The binder covers a face of the target built around an edge of aromatic and basic side chains, with a loop and a short helix on one side and a second strand on the other. The target is a TF-B3 domain-containing protein from Arachis; the sequence used may be one domain of it. The binder is a three-helix miniprotein of 79 residues. Its structures and the outcomes below were all computed, not measured: they are what a structure prediction model expects, and real binding may differ.

Target sequence: MPSLANFRFFKFIIPNMDNQIRMPTALSNLVRETMSNPIEISTTNGQSWSISWGVEEEHPHRIVFTGGWRDFCKHYHLRISSMLLLSYHQPKFFYVAIHGTSFCEINYGR
Starting binder sequence: DELDEAEDELNAARAAGDPGNEPVILRLVKRVLRMAIRLFTRVIREYERRGSPEDKAEIKVLRNFIRFLRRLLREYEAQ

A model of the two together, with the target as the first chain:
């Protein structure tokens, strides 16, 4: 059985991503049957967010974060060209690191 | 869109973990950078077409970011 303890990836923030964000196909294939809904997302400074998700009906059936995602984006003032570094930690949460255009991790404000 | 698909392909190649996959990974990183440059250039042109004064600062940020992405892409292409 493949290990998911450190499935890590990045995403650029693009227009309209504040409504939803699609997870990689590779991650979706491994966890869409078992991942908690809602899922916990923790920033690297320990702040936690509860994000609901769904699975796209069309192949390849990617997981899409939806409810709560906009509030996450607004709280951290994500802008086009911000980058997210995401790490899925089996069995049930993500760590997320947010990097600005300087490639430095942002100040999370506590 | 094309950037998301490129990112997804890169992530799939990394997840496979095959030995000797490094040349494929490098090609996919370059494709992600090219798609990102293309997408952000289109965003700038859309903001310029709108003509809104509040977009001015965002255009400047995006131009600087595109310059950075182009420099990074040149480094990968020189390898």
């Amino acid at each position: 059985m493949p290990s998911l303890a450190n499935f890590r990836f990045f995403k650029f923030i693009i227009p309209n991503m504040d409504n939803q964000i699609r997870m990689p196909t590779a991650l979706s294939n491994l966890v869409r049957e078992t991942m908690s809904n809602p899922i916990e997302i923790s920033t690297t400074n320990g702040q936690s967010w509860s994000i609901s998700w769904g699975v796209e009906e069309e192949h390849p059936h990617r997981i899409v974060f939806t409810g709560g995602w906009r509030d996450f984006c607004k709280h951290y003032h994500l802008r086009i060209s911000s980058m997210l570094l995401l790490s899925y930690h089996q069995p049930k949460f993500f760590y997320v690191a947010i990097h600005g255009t300087s490639f430095c991790e942002i100040n999370y404000g506590r | 869109d094309e950037l998301d698909e490129a990112e997804d392909e890169l992530n799939a190649a990394r997840a496979a973990g095959d030995p000797g996959n490094e040349p494929v990974i490098l090609r996919l990183v370059k494709r992600v950078l090219r798609m990102a440059i293309r997408l952000f250039t289109r965003v700038i042109r859309e903001y310029e077409r709108r003509g809104s004064p509040e977009d001015k600062a965002e255009i400047k940020v995006l131009r600087n970011f595109i310059r950075f992405l182009r420099r990074l892409l040149r480094e990968y292409e020189a390898q």

On the target, the strand from Arg8 to Ile13 supplied most of the surface. Binder helix 1 lay along it, with Leu3 on Phe12, Leu10 on Phe10, Ala15 on Phe7 and Asn11 against Pro24. The same helix carried acids: Asp4 faced Lys11, Arg22 and Arg62, Glu7 faced Lys11, and Asp8 held Thr25 and Arg62. Helix 2 placed Ala36, Leu39, Phe40 and Val43 over a greasy patch running from Phe12 through Ile14 and Pro15 to Ile80. Helix 3 brought Glu58 to Arg79, and Val61, Phe65 and Phe68 to the strand around Thr101 and Phe103. Each trial below was built on the incumbent, the best design at that point.

Trial 1 put phenylalanine in place of Asn11, in the middle of helix 1. What happened to predicted binding with this substitution was that it went up, and the variant became the incumbent. Asn11 had touched only the target's Pro24. Phe11 kept that contact and added Phe9 and Phe10, probably because a large aromatic ring suits this nonpolar surface better than a small polar amide.

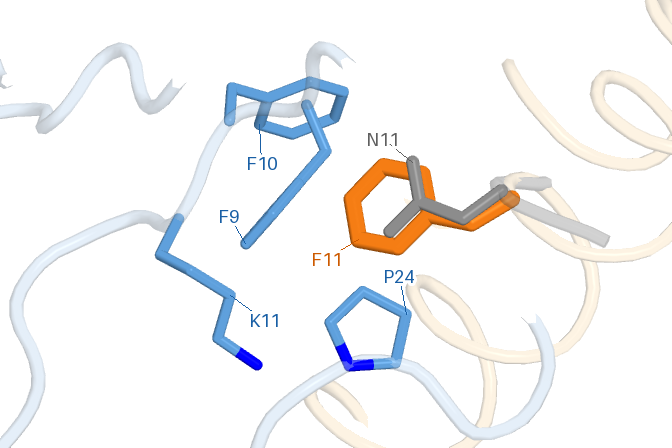
Close-up of phenylalanine in place of Asn11, old side chain gray and new one orange, with target Phe9, Phe10, Lys11 and Pro24 in blue. These views use one predicted model apiece and draw its polar contacts as dashes; the text counts only contacts that most of the models share.

Trial 2 put glutamine in place of Asp8, on helix 1. The effect on predicted target engagement was a large reduction relative to the incumbent, which was kept. Asp8 had hydrogen-bonded to the side chain and backbone of the target's Thr25 and formed a salt bridge with Arg62. The model could not place the variant reliably, so no new contacts can be read. Glutamine is polar but uncharged, and the lost charge opposite Arg62 is the likely problem.

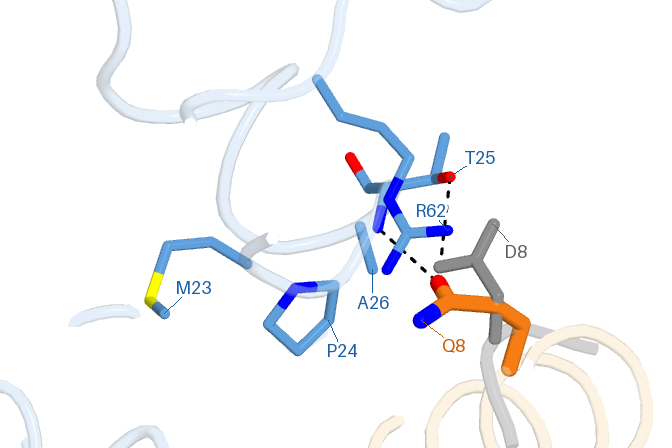
Close-up of glutamine in place of Asp8, with target Met23, Pro24, Thr25, Ala26 and Arg62.

Trial 3 put glutamine in place of Asp4, near the start of helix 1. Its effect on predicted binding was strongly unfavorable, and the incumbent stood. Asp4 had made salt bridges with three basic target residues, Lys11, Arg22 and Arg62. Gln4 made none and rested on Ile14 instead. Phe11 also shifted, losing Phe10 while gaining Asn6 and Ala26. The simplest inference is that this basic cluster needs a negative charge facing it.

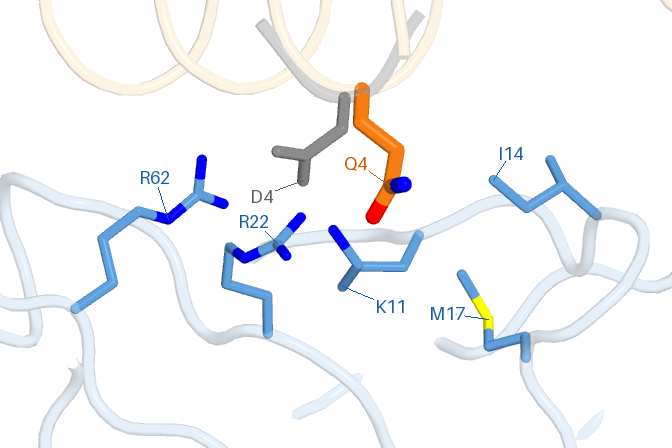
Close-up of glutamine in place of Asp4, with target Lys11, Ile14, Met17, Arg22 and Arg62.

Trial 4 combined leucine in place of Asp8, serine in place of Glu58 and tryptophan in place of Phe68. The complex between the target and this variant was predicted to be far weaker than the incumbent's, which was retained. The substitutions removed the acid at Thr25 and Arg62, removed the acid paired with Arg79, and enlarged the ring resting on Phe103. With no dependable placement of the variant, the damage cannot be divided among them, though losing two acids beside arginines plausibly contributed.

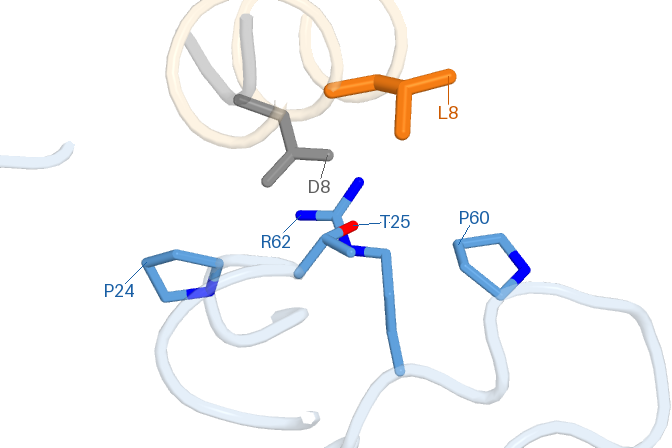
Close-up of leucine in place of Asp8, laid onto the earlier design's pose, with target Pro24, Thr25, Pro60 and Arg62.

Trial 5 combined isoleucine in place of Leu3, leucine in place of Asp4 and tyrosine in place of Phe65. Predicted binding with this set went down sharply, and the incumbent was unchanged. Leu3 had sat on Phe12, Asp4 had bridged to the basic cluster, and Phe65, on helix 3, had covered Phe12, Ser81 and Phe103. The model settled on no trustworthy arrangement. Replacing Asp4 with a nonpolar side chain again removed its charge, but no single substitution can be blamed.

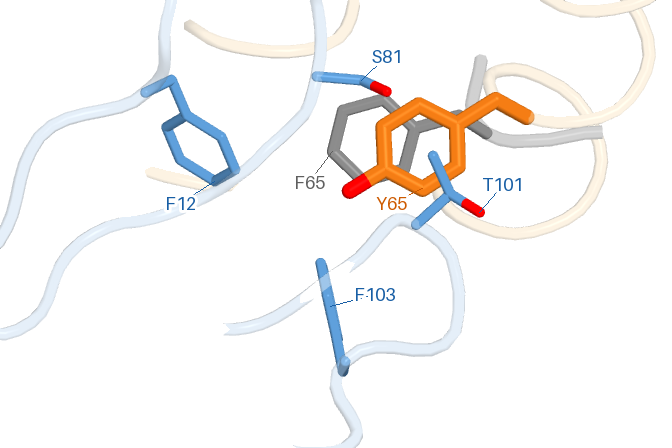
Close-up of tyrosine in place of Phe65, with target Phe12, Ser81, Thr101 and Phe103.

Trial 6 combined tryptophan in place of Glu7, valine in place of Leu62 and leucine in place of Phe65. Predicted target engagement was greatly reduced relative to the incumbent, which stayed. Glu7 had paired with Lys11, hydrogen-bonded to the backbone of Phe12 and touched Phe10; Leu62 had rested on Ile80. The variant's position was too uncertain to show replacements for these contacts. Tryptophan cannot supply the lost charge, but the shares of the three changes remain unknown.

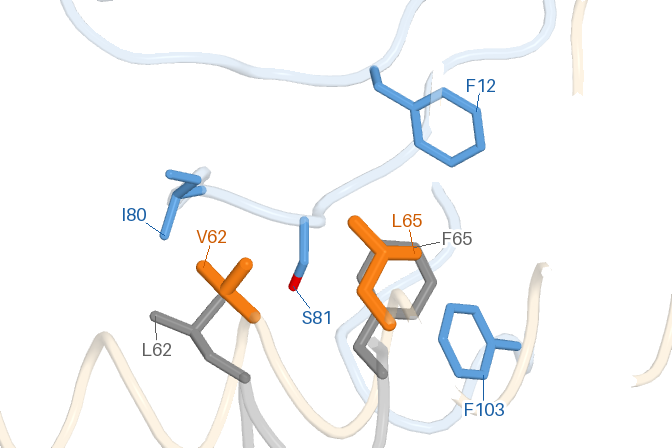
Close-up of leucine in place of Phe65 and valine in place of Leu62, with target Phe12, Ile80, Ser81 and Phe103.

Trial 7 put aspartate in place of Glu58, on helix 3. The effect on predicted binding was essentially null, so the incumbent was not replaced. Both side chains formed a salt bridge with the target's Arg79. Aspartate is one carbon shorter but has the same charge, which is probably what counts here.

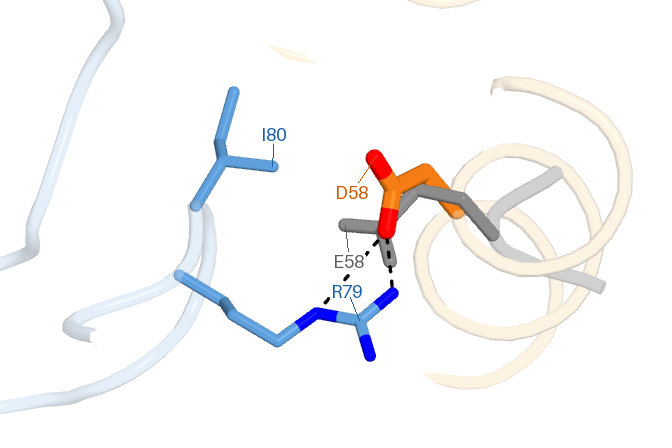
Close-up of aspartate in place of Glu58, with target Arg79 and Ile80.

Trial 8 put asparagine in place of Val32, on helix 2. The complex with this variant was predicted to bind far less tightly than the incumbent, which carried on. Val32 had rested on the target's Phe10, and the model found no convincing pose for the variant. A polar amide is probably a poor partner for that aromatic ring.

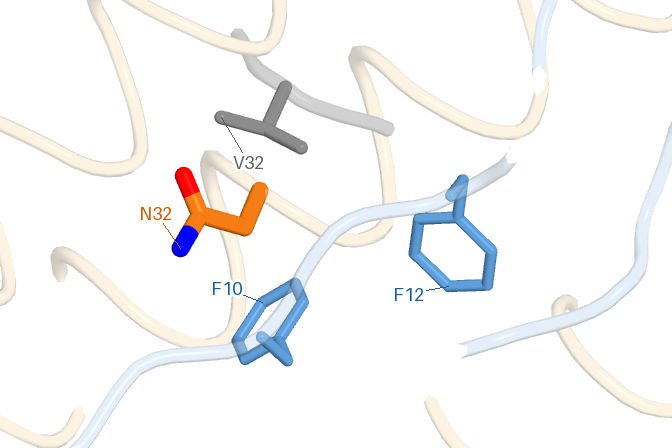
Close-up of asparagine in place of Val32, with target Phe10 and Phe12.

Trial 9 put methionine in place of Phe68, on helix 3. Predicted binding stayed put, near enough, and so did the incumbent. Met68 covered Phe103 on the target just as Phe68 had, which suggests that a large nonpolar side chain is sufficient there, aromatic or not. Elsewhere, Glu7 lost its hydrogen bond to the backbone of Phe12, with no clear cost overall.

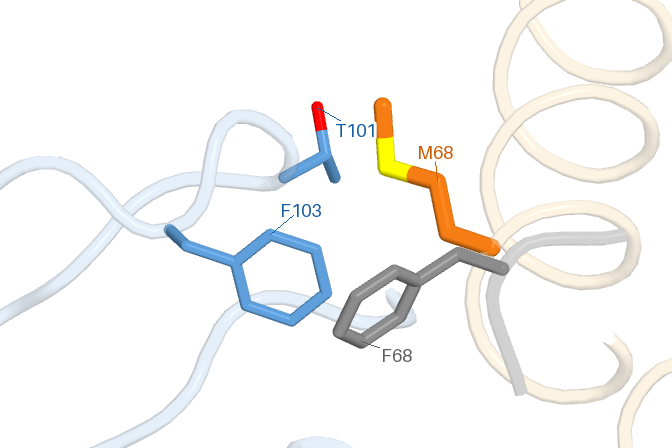
Close-up of methionine in place of Phe68, with target Thr101 and Phe103.

Trial 10 combined tyrosine in place of Glu58, tryptophan in place of Val61 and valine in place of Leu62, all on helix 3. Predicted engagement was much reduced relative to the incumbent, which was kept. Tyr58 lay against Arg79 and Ile80 but gave up the salt bridge. Trp61 still met Thr101, Val62 lost the contact with Ile80, and Phe40 came away from Ser81. The lost charge and the shorter side chain at 62 may both have mattered; the trial does not separate them.

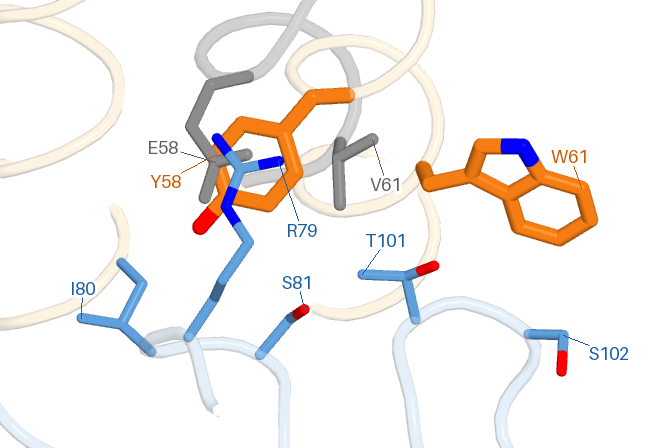
Close-up of tryptophan in place of Val61 and tyrosine in place of Glu58, with target Arg79, Ile80, Ser81, Thr101 and Ser102.

Trial 11 put isoleucine in place of Asp8. The effect on predicted binding was strongly unfavorable, and the incumbent held its place. As with glutamine here, the variant had no reliable pose. Isoleucine can neither pair with Arg62 nor use its side chain to hydrogen-bond to Thr25, which is the probable reason.

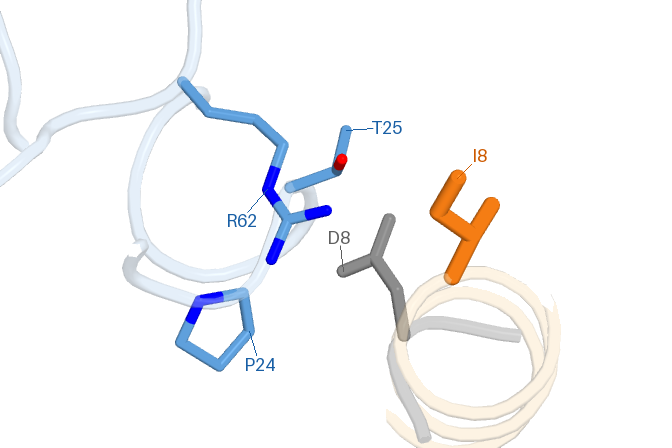
Close-up of isoleucine in place of Asp8, laid onto the earlier design's pose, with target Pro24, Thr25 and Arg62.

Trial 12 combined leucine in place of Glu7, glutamate in place of Phe11 and isoleucine in place of Glu58. This variant was predicted to bind the target far less tightly than the incumbent, which remained. Two acids that had faced Lys11 and Arg79 became nonpolar, while a charge replaced the ring that had covered Phe9, Phe10 and Pro24. Each change seems mismatched to its surroundings, but without a settled pose their effects cannot be told apart.

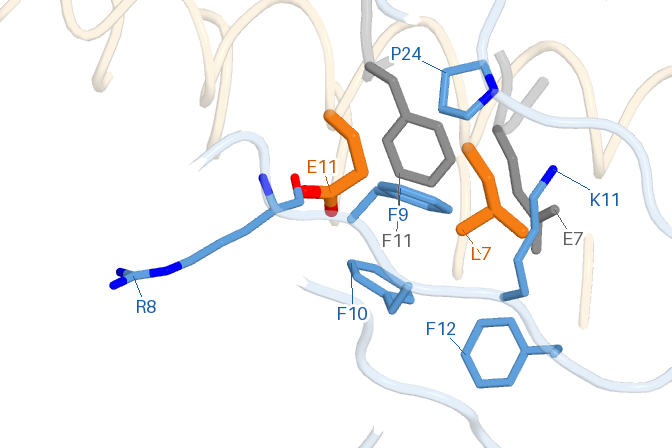
Close-up of glutamate in place of Phe11 and leucine in place of Glu7, with target Arg8, Phe9, Phe10, Lys11, Phe12 and Pro24.

Trial 13 combined glycine in place of Asp8, tryptophan in place of Phe11 and tyrosine in place of Leu62. Predicted binding fell a long way, and the incumbent was untouched. Glycine has no side chain to replace the contacts of Asp8 with Thr25 and Arg62, a likely contributor. Whether the larger rings at 11 and 62 did harm is unresolved, since the model offered no firm placement.

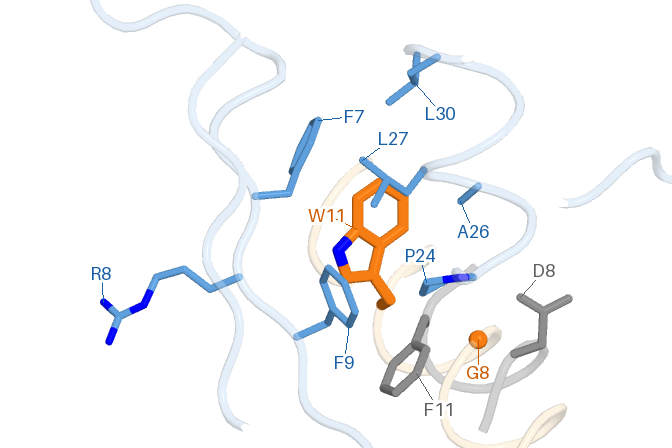
Close-up of tryptophan in place of Phe11 and glycine in place of Asp8, with target Phe7, Arg8, Phe9, Pro24, Ala26, Leu27 and Leu30.

Trial 14 combined isoleucine in place of Leu3, glutamine in place of Phe40 and isoleucine in place of Leu62. Predicted engagement dropped far below that of the incumbent, which was retained. Phe40, on helix 2, had covered Ile80 and Ser81, so exchanging its ring for a polar amide is the most drastic chemical change of the three. That makes it a suspect only, as the variant's contacts could not be established.

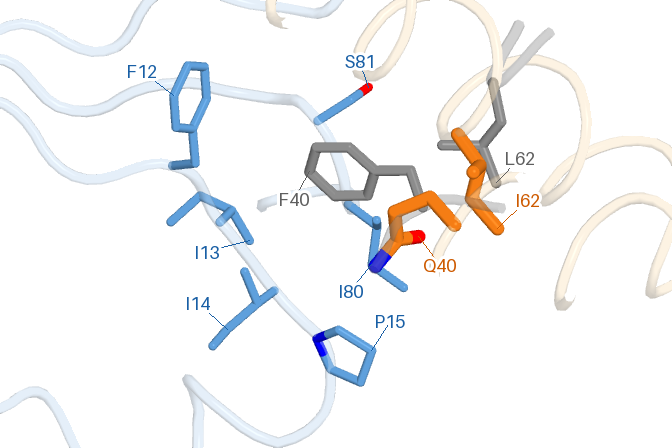
Close-up of glutamine in place of Phe40 and isoleucine in place of Leu62, laid onto the earlier design's pose, with target Phe12, Ile13, Ile14, Pro15, Ile80 and Ser81.

Trial 15 combined glutamine in place of Leu39, glutamine in place of Phe65 and methionine in place of Leu72. The effect on predicted binding was favorable, and the variant became the incumbent. Gln39 stayed on Ile14, and residue 72 had no steady target contact before or after. Gln65 gave up Phe12 but hydrogen-bonded to the side chain of Ser81 and to the backbone of Ser81, Gly100 and Ser102, while still touching Phe103. Its polar amide plausibly suits this stretch, though the trial alone cannot assign the credit.

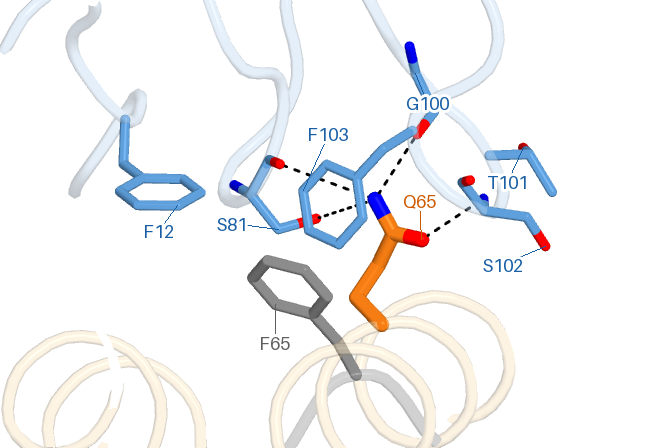
Close-up of glutamine in place of Phe65, with target Phe12, Ser81, Gly100, Thr101, Ser102 and Phe103.

Trial 16 put glutamate in place of Asp4. The complex with this variant was predicted to bind more tightly than the incumbent, and it took over that role. Glu4 kept the salt bridges with Lys11 and Arg22, lost the one with Arg62, and gained contacts with Ile14 and Met17. Asp1 also reached Ile14. The longer side chain probably helps by keeping the charge while covering more nonpolar surface.

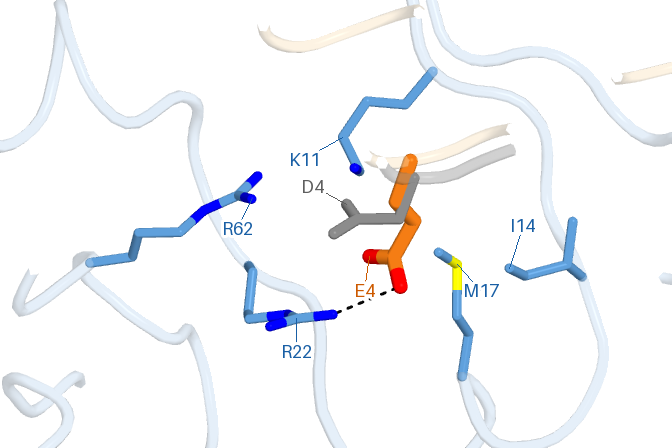
Close-up of glutamate in place of Asp4, with target Lys11, Ile14, Met17, Arg22 and Arg62.

Trial 17 put phenylalanine in place of Gln65, restoring the original residue at that position alone. Predicted binding went down by a large margin, and the incumbent stayed. Phe65 regained Phe12 and kept Ser81 and Phe103, but the hydrogen bonds to Ser81, Gly100 and Ser102 disappeared. So did one from the neighboring Asn64 to Ser102. In this background, the polar contacts appear to be worth more than the extra aromatic one.

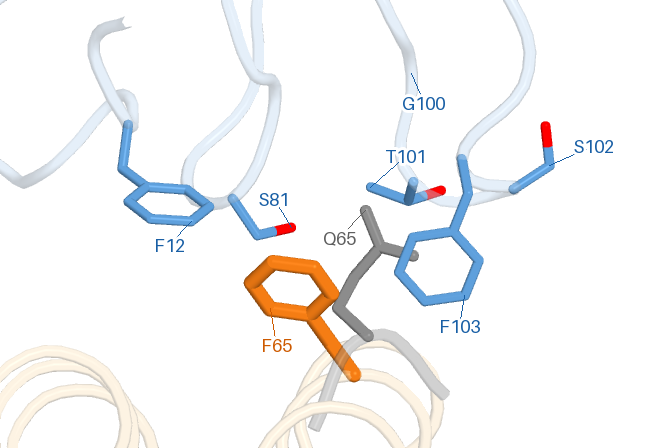
Close-up of phenylalanine in place of Gln65, with target Phe12, Ser81, Gly100, Thr101, Ser102 and Phe103.

Trial 18 combined tryptophan in place of Asp8, tryptophan in place of Gln39 and valine in place of Phe68. Predicted engagement was far poorer than the incumbent's, and the incumbent was kept. The set removed the acid at Thr25 and Arg62, put a bulky ring near Ile14 and shortened the side chain on Phe103. No pose was dependable. Losing the charge at position 8 is a likely factor, while the other two remain untested on their own.

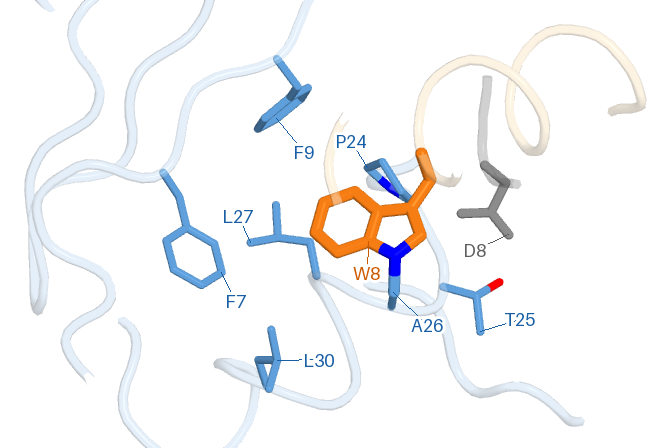
Close-up of tryptophan in place of Asp8, with target Phe7, Phe9, Pro24, Thr25, Ala26, Leu27 and Leu30.

Trial 19 put valine in place of Gln65. Its effect on predicted binding was unfavorable, plainly so, and the incumbent was not displaced. Val65 still touched Ser81 and Phe103 but made none of glutamine's hydrogen bonds, and the bond from Asn64 to Ser102 was lost as well. A small nonpolar side chain probably cannot replace the amide here.

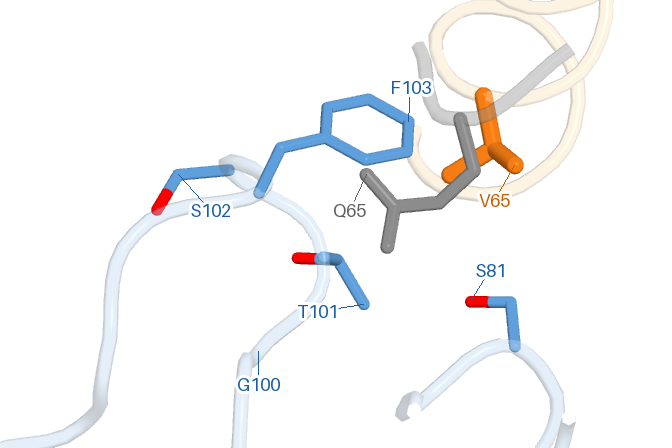
Close-up of valine in place of Gln65, with target Ser81, Gly100, Thr101, Ser102 and Phe103.

The best design overall was therefore the one from trial 16, with Glu4, Phe11, Gln39, Gln65 and Met72. It was predicted to be far better than the starting binder, with a confidently modelled interface.

Final binder sequence: DELEEAEDELFAARAAGDPGNEPVILRLVKRVLRMAIRQFTRVIREYERRGSPEDKAEIKVLRNQIRFLRRMLREYEAQ

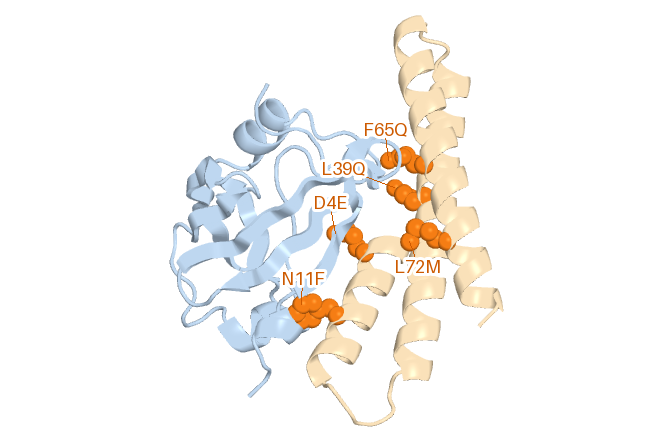
The whole final complex, target pale blue and binder pale orange, with the side chains that differ from the start as orange spheres.

For this target, the predictions favor a binder that matches charge to the basic residues and keeps nonpolar bulk for the aromatic strand. Position 4 wants an acid facing Lys11 and Arg22, with glutamate preferred to aspartate; uncharged glutamine was far worse. Position 8 wants aspartate at Thr25 and Arg62. Glutamine and isoleucine each failed there alone, and no set that replaced it did well. Position 58 accepts either acid opposite Arg79. Glu7, facing Lys11, is best kept, although it was only ever replaced alongside other residues.

Among the nonpolar positions, phenylalanine at 11 is favored over asparagine against Phe9 and Pro24, while tryptophan and glutamate there were tried only in sets. Position 32 should stay nonpolar beside Phe10, and position 68 takes phenylalanine or methionine on Phe103. Position 65 is the exception: it wants glutamine, whose hydrogen bonds along Ser81, Gly100 and Ser102 were predicted to outperform phenylalanine and valine.

The main things to avoid are losing an acid at 4 or 8, placing a polar amide at 32, and treating 65 as a greasy contact. Doubt remains over Gln39 and Met72, which arrived together with Gln65, and over positions 3, 40, 61 and 62, which were altered only in combination. Single substitutions there would be the most informative next step.